# Designing a nanobody against a Bacillales carrier domain

The surface covered by this nanobody is a largely helical face of a carrier domain-containing protein from Bacillales. Hydrophobic side chains lie exposed there, with polar and charged residues among them.

Target sequence: MTFKDFTKVMFDLLDLEEVEITETSSLRDDLNIDSLQMVNLTTSLAEHYKIPFRVFIENGNKIDIVGELYTIVTEESL

Starting nanobody: QVQLQESGGGLVQAGGSLRLSCAASGNPLELLILGWYRQAPGKEREFVAAISLDLRPYYADSVKGRFTISRDNAKNTVYLQMNSLKPEDTAVYYCASFLMKYWGQGTQVTVSS

Here is the predicted structure of the unmutated complex.
Amino acid sequence: MTFKDFTKVMFDLLDLEEVEITETSSLRDDLNIDSLQMVNLTTSLAEHYKIPFRVFIENGNKIDIVGELYTIVTEESL
Amino acid sequence: QVQLQESGGGLVQAGGSLRLSCAASGNPLELLILGWYRQAPGKEREFVAAISLDLRPYYADSVKGRFTISRDNAKNTVYLQMNSLKPEDTAVYYCASFLMKYWGQGTQVTVSS
């Protein structure tokens, strides 16, 4: 799964139009995702990729950065 | 805005217990998931436990079975009951919102052998 493949899913789960982002983009600061959207996104990612939701809570200090979120999803979705 | 205020830290002997409290106030959309992180000297901050508004708890493997998180939604207060404490549990404990968007000043827990 490529970064672009992941971001397409991410934007779809957020119900947002795709915009240009990089691995260093912030969901909160660059994409203006609020806390409810973050909970909904992480819940949807957990269901979509069959990842325990605990993984997102454990990495709560990292998942605001799209590249870190992508890494976590790819490492946990086997 | 959100305010998170921890209390209940202190010095305790190994095998002992402490109960931490976190009083939360502010925008309820920021309080959907609240939890505890800890940082020991010279180490990175690590997850301890979290609890959602619907009272579903989450625990780090290192504390599972020893710590219990609970939440009183009427008071917007989260509790961490820490039992069977070990010297390895010594750290500053921070109450935090989801993704650590908001976090408190921390409370010191010291477990002596």

Residues are numbered sequentially along each chain, without an antibody numbering scheme. All structures and binding effects here are computed, and only experiments could confirm them.

At the outset, the binder's CDR3 residues Phe98 and Leu99 cover a target patch that includes Met38, Val39, Thr42 and Ile63. CDR1 reaches the target's Ser35 and Leu36, while CDR2 and framework residues gather around its Ile57. Each mutant is built on the current lead, initially the starting design, and replaces it only if predicted to bind better.

## 1. E30D and K101Y

After E30D and K101Y, the binder is predicted to gain affinity over the starting design. In CDR1, the shorter Asp30 loses the hydrogen bond that glutamate made to the target's Ser35. In CDR3, Lys101 lay against the target's Arg28, a pairing of like charges. Tyr101 spreads over target residues Arg28, Asp34, Ser35 and Met38, with backbone hydrogen bonds involving Arg28 and the target's Ile33.

Tyrosine offers a plausible explanation, but the two effects cannot be separated. Both mutations are carried forward.

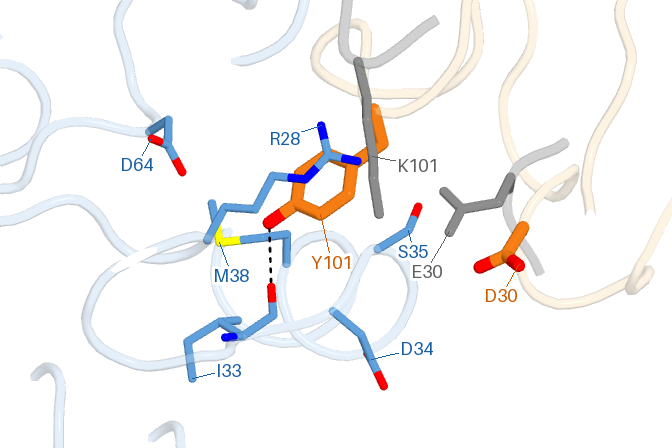
K101Y and E30D near target Arg28, Ile33, Asp34, Ser35, Met38 and Asp64, with old side chains gray, new ones orange and target residues blue. Each close-up shows one of several predicted models, with close polar atoms joined by dashes; the text goes by what most predictions agree on, which may be fewer bonds.

## 2. L32I and Y101F

Computed against the current lead, L32I with Y101F is negative for binding. CDR1 position 32 only grazes the target's Leu36 with either side chain. Phe101 covers much the same surface as tyrosine but loses its hydrogen bonds, although the binder's Met100 picks up a backbone bond to the target's Arg28. Either mutation could be responsible, and neither is kept.

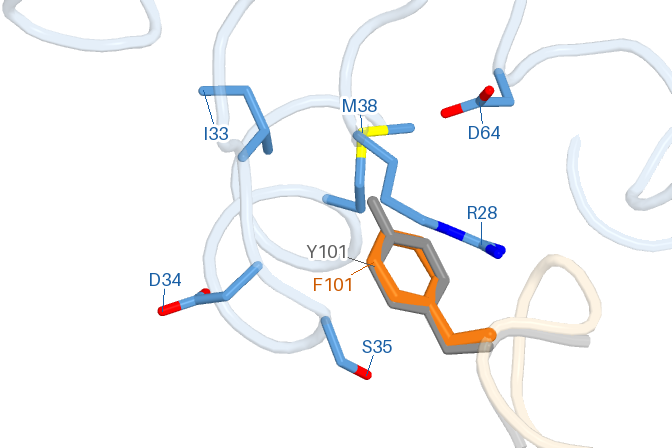
Y101F beside target Arg28, Ile33, Asp34, Ser35, Met38 and Asp64.

## 3. L29D

Carrying L29D, the binder is expected to be stronger than the current lead. This CDR1 position moves from a glancing contact to a closer fit against the target's Leu36. Elsewhere, the binder's Asp30 forms a hydrogen bond to target Ser35, and Tyr101 forms one to target Asp64.

Aspartate is no natural partner for leucine, so the benefit may come from how the loops settle. L29D joins the lead.

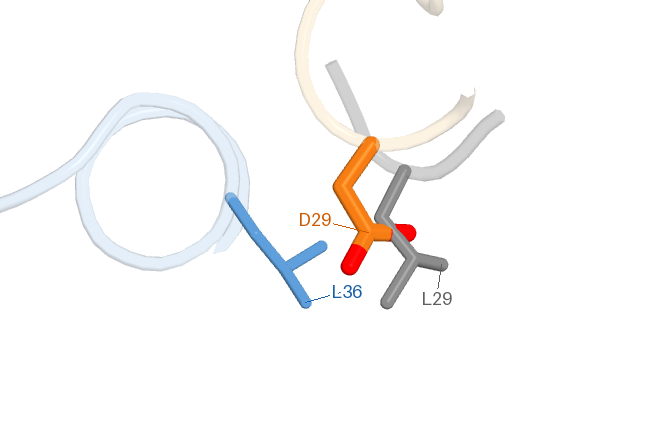
L29D beside target Leu36.

## 4. Y101F

In the prediction, Y101F alone leaves the binder holding the target less tightly. The ring still rests on target Arg28, Asp34, Ser35 and Met38, and the backbone bond to Arg28 survives. Without the hydroxyl, however, all contact with target Asp64 goes, including the hydrogen bond. This suggests that a side chain able to bond with a polar partner is useful here. Tyr101 stays.

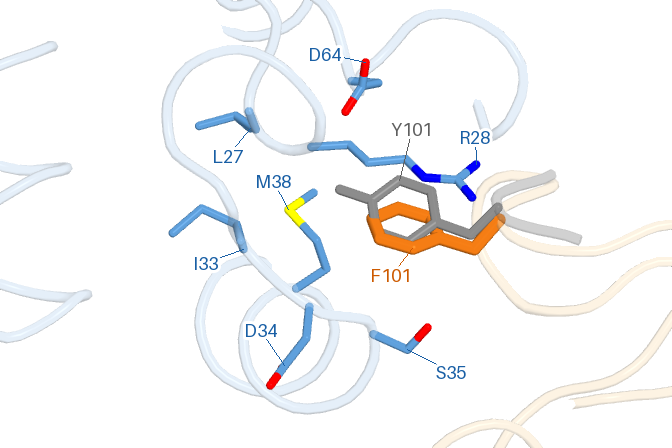
Y101F among target Leu27, Arg28, Ile33, Asp34, Ser35, Met38 and Asp64.

## 5. I33V

I'd call I33V a predicted loser for binding. The binder's Ile33, in CDR1, nestles against target Phe53 and Ile57, whereas valine keeps no consistent contact. The hydrogen bonds from the binder's Asp30 and Tyr101 side chains also disappear. Valine is just one carbon smaller, but that extra reach appears to matter, and isoleucine is retained.

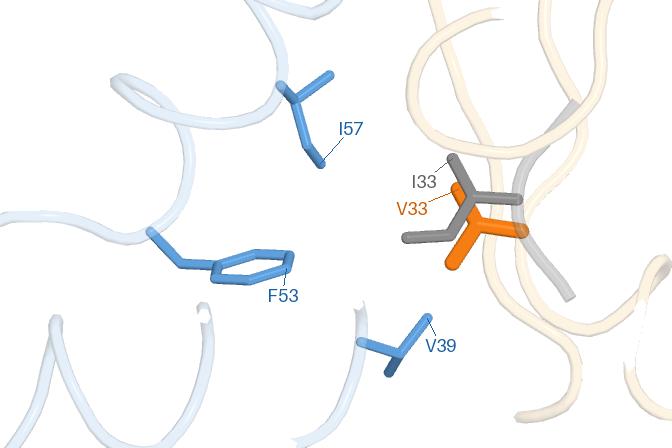
I33V facing target Val39, Phe53 and Ile57.

## 6. Y58A and Y59S

The Y58A and Y59S mutant is compared with the current lead, and its modelled binding is worse. In CDR2, Tyr58 lies across target Arg54 and Ile57, which alanine can only brush. Position 59 stays marginal to target Glu58 before and after. Losing the ring at 58 is a reasonable suspect, though the paired change cannot establish that. Both tyrosines remain.

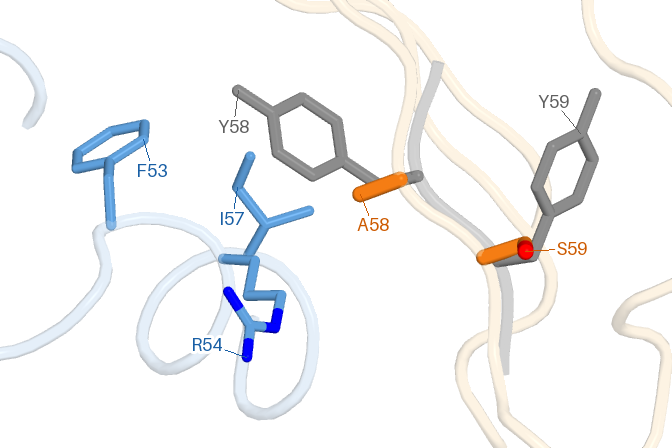
Y58A and Y59S near target Phe53, Arg54 and Ile57.

## 7. L99D

After L99D, predicted affinity is about level with the current lead. Leu99 contacts target Met38, Gly60 and Ile63. Aspartate keeps Met38 and Ile63 and adds a salt bridge to target Arg28. It also brings its negative charge close to target Asp64, and the binder's Tyr101 loses its hold on that residue. The gains and costs seem to cancel, so the lead keeps Leu99.

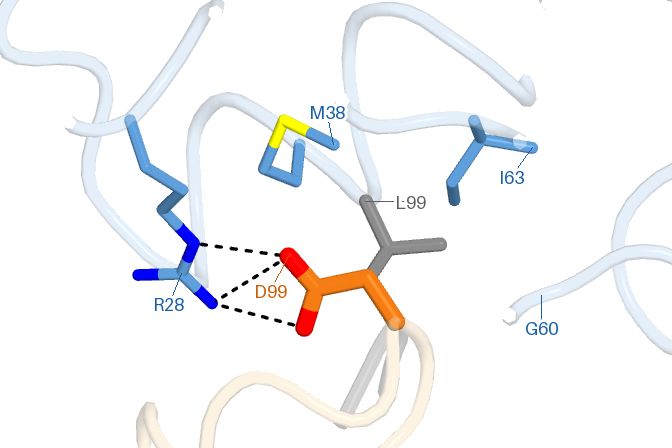
L99D among target Arg28, Met38, Gly60 and Ile63.

## 8. Y58H

For Y58H, the computed effect on binding is negative. Histidine preserves the contact with target Ile57 but gives up Arg54, and the binder's Ile33 also slips off Ile57. A smaller, more polar ring apparently cannot cover this surface as tyrosine does. The mutation is dropped.

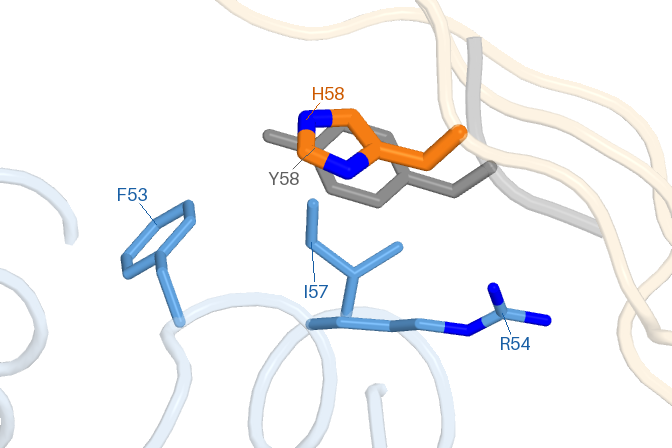
Y58H beside target Phe53, Arg54 and Ile57.

## 9. Y102A

With Y102A, the binder is expected to be weaker than the current lead. Tyr102, at the end of CDR3, only skims target Arg28 and Ser35, and alanine makes no lasting contact. Such faint contacts hardly explain the loss. The tyrosine may support the loop's shape, and it stays.

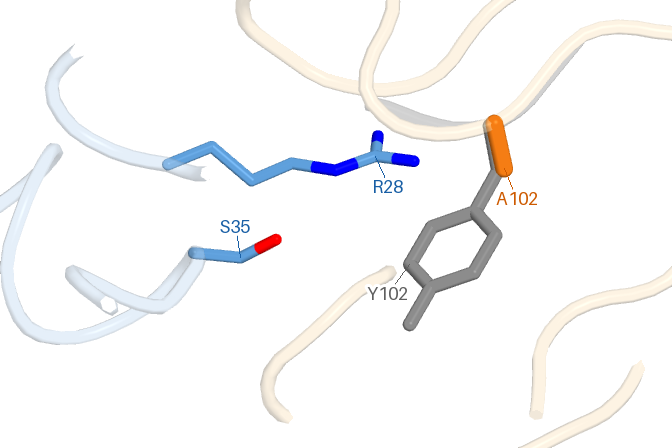
Y102A near target Arg28 and Ser35.

## 10. F98L

F98L is predicted to leave the binder holding the target far less tightly. Phe98 spans target Met38, Val39, Thr42 and Ile57, while leucine reaches only Ile57. The whole binder repositions, losing contacts at its residues 29, 99 and 101. The broad aromatic ring probably anchors the interface in a way that a smaller hydrophobic side chain cannot. Phe98 is kept.

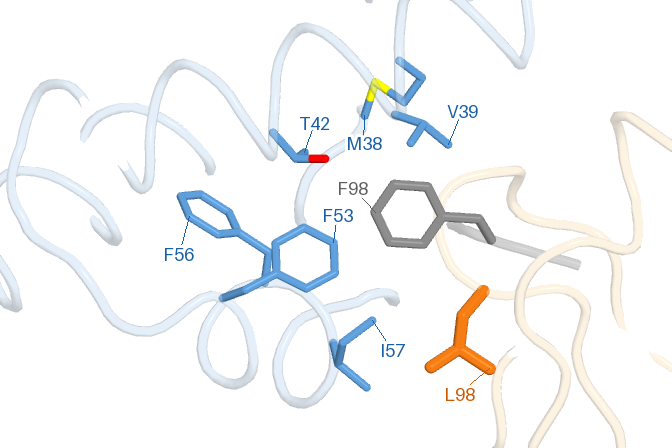
F98L against target Met38, Val39, Thr42, Phe53, Phe56 and Ile57.

## 11. L32S

On the prediction, I'd count L32S as a setback for binding. Leu32 lightly touches target Leu36 and Val39, and serine retains only a faint contact with Val39. The binder also loses hydrogen bonds to target Ser35 and Asp64, along with its Ile33 contact to target Ile57. Leucine may help seat CDR1 along this hydrophobic edge, and it remains in the lead.

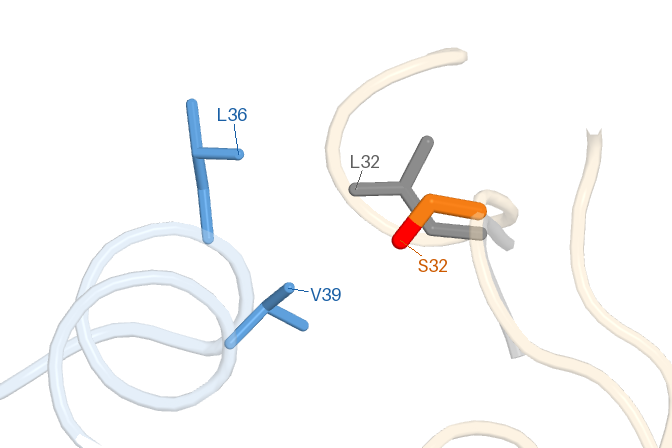
L32S beside target Leu36 and Val39.

## 12. Y101D

Set against the current lead, the Y101D mutant is judged better in its computed binding. Tyrosine's broad footprint and its hydrogen bond to target Asp64 give way to a salt bridge with target Arg28. Other contacts rearrange: the binder's Ile33 trades target Ile57 for Val39, Ala50 meets target Ile57, and Tyr58 reaches target Phe53.

A complementary charge seems to be worth more here than a large contact area. Position 101 has now gone from positive through neutral to negative, and Asp101 is carried forward.

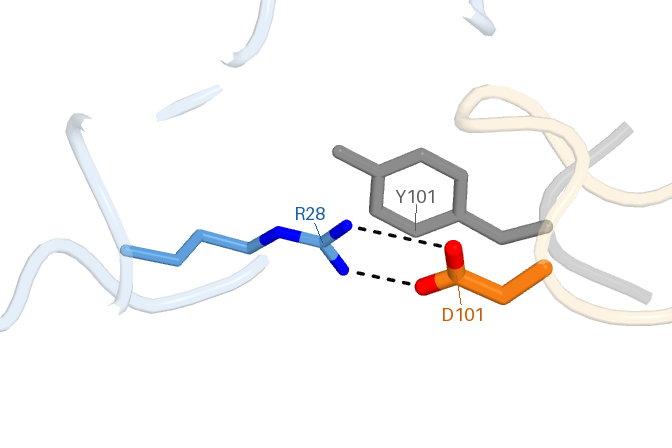
Y101D beside target Arg28, with the old binder laid onto the new pose.

## 13. L99G

After L99G, the model shows a large loss of affinity relative to the current lead. Leu99 now sits against target Arg28, Met38 and Ile63, whereas glycine merely approaches Gly60, Ile63 and Asp64. Removing the side chain probably leaves a gap and may loosen CDR3. Since aspartate was tolerated earlier, filling the space seems to matter more than strict hydrophobicity. Leucine stays.

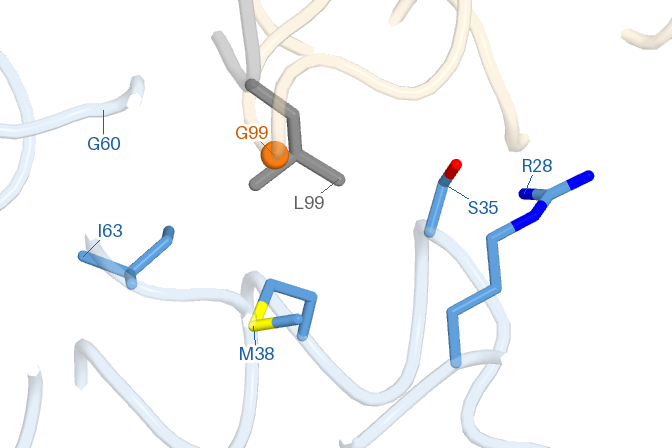
L99G among target Arg28, Ser35, Met38, Gly60 and Ile63.

## 14. M100L

The computed outcome of M100L is unfavorable for binding. Both side chains at this CDR3 position rest on target Gly60 and Asn61, so the contacts do not explain the difference. Unbranched, flexible methionine may simply fit better, and it is retained.

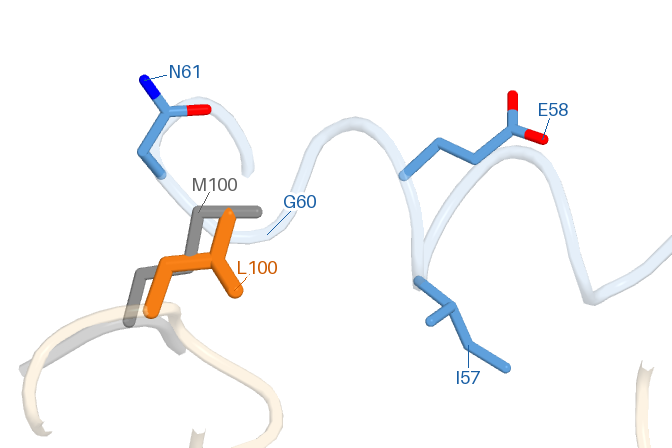
M100L near target Ile57, Glu58, Gly60 and Asn61.

## 15. L99F

Carrying L99F, the binder is predicted to be much weaker than the current lead. Phenylalanine leaves target Arg28 and extends across Val39, Thr42, Phe53, Phe56 and Ile57, the patch already served by the binder's Phe98. Meanwhile, framework Tyr37 loses its hydrogen bond to the backbone of target Ile57, and the binder's Ala50 loses contact with that residue.

The larger ring probably crowds the interface, showing that wider contact need not mean a better fit. The mutation is discarded.

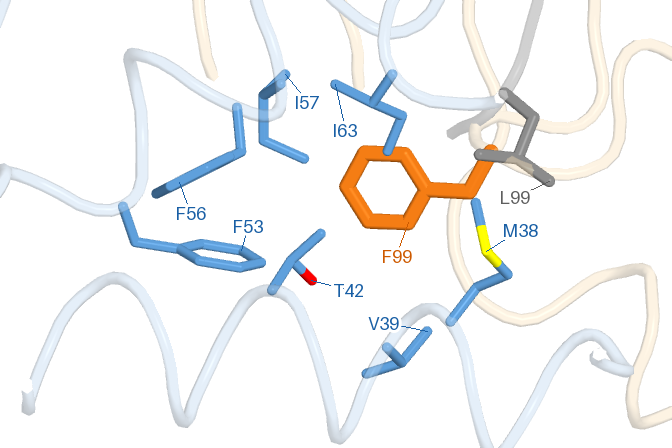
L99F against target Met38, Val39, Thr42, Phe53, Phe56, Ile57 and Ile63.

## 16. Y58L and Y59W

Together, Y58L and Y59W are expected to loosen binding greatly. Tyr58 covers target Phe53, Arg54 and Ile57, but leucine keeps only Arg54. Trp59 loses the backbone hydrogen bond that Tyr59 made to Arg54, and framework Asp61 loses its salt bridge to the same arginine. This network appears to unravel, though neither mutation can be blamed alone. The lead is unchanged.

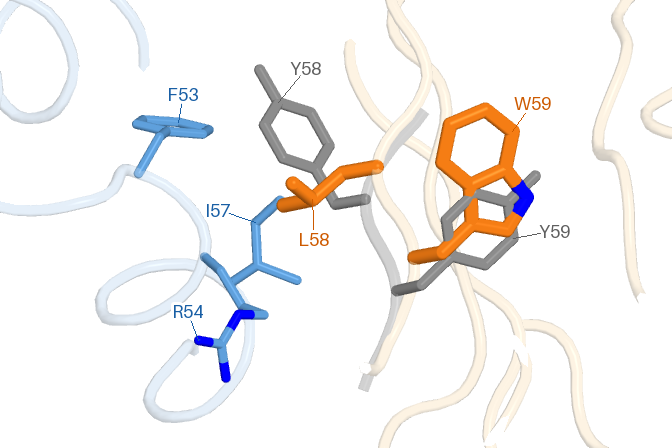
Y58L and Y59W beside target Phe53, Arg54 and Ile57.

## The final design

The best design overall is mutant 12, which differs from the start by L29D, E30D and K101D. It is predicted to bind far better than the starting nanobody, and its interface is modelled with confidence.

Final sequence: QVQLQESGGGLVQAGGSLRLSCAASGNPDDLLILGWYRQAPGKEREFVAAISLDLRPYYADSVKGRFTISRDNAKNTVYLQMNSLKPEDTAVYYCASFLMDYWGQGTQVTVSS

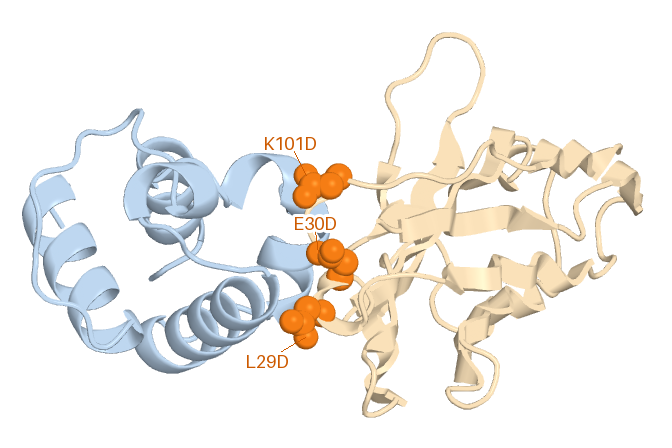
The final complex, with the target pale blue, the binder pale orange and side chains that differ from the start as orange spheres.

## What this target wants

The predictions favor a closely fitted hydrophobic center. The binder's Phe98 covers target Val39, Thr42, Phe53, Phe56, Ile57 and Ile63, supported by Ile33 and Leu32 from CDR1. Binder position 99 suits a medium-sized side chain against target Met38 and Ile63, and position 100 prefers methionine to leucine. Tyr58 is favored over target Phe53, Arg54 and Ile57, with framework Tyr37, Phe47 and CDR2 Ala50 also meeting Ile57.

Around that center, the predictions favor acidic partners for the target's arginines: Asp101 for Arg28 and the existing Asp61 for Arg54, which also bonds to the backbone of the binder's Tyr59. In CDR1, Asp29 helps, perhaps indirectly, and Asp30 bonds to target Ser35, although its own contribution is never isolated.

The predictions disfavor smaller side chains at binder positions 32, 33, 58, 98 and 102, and phenylalanine at 101. The largest computed losses come from replacing Phe98 with leucine, emptying or overfilling position 99, and swapping Tyr58 and Tyr59 together for leucine and tryptophan.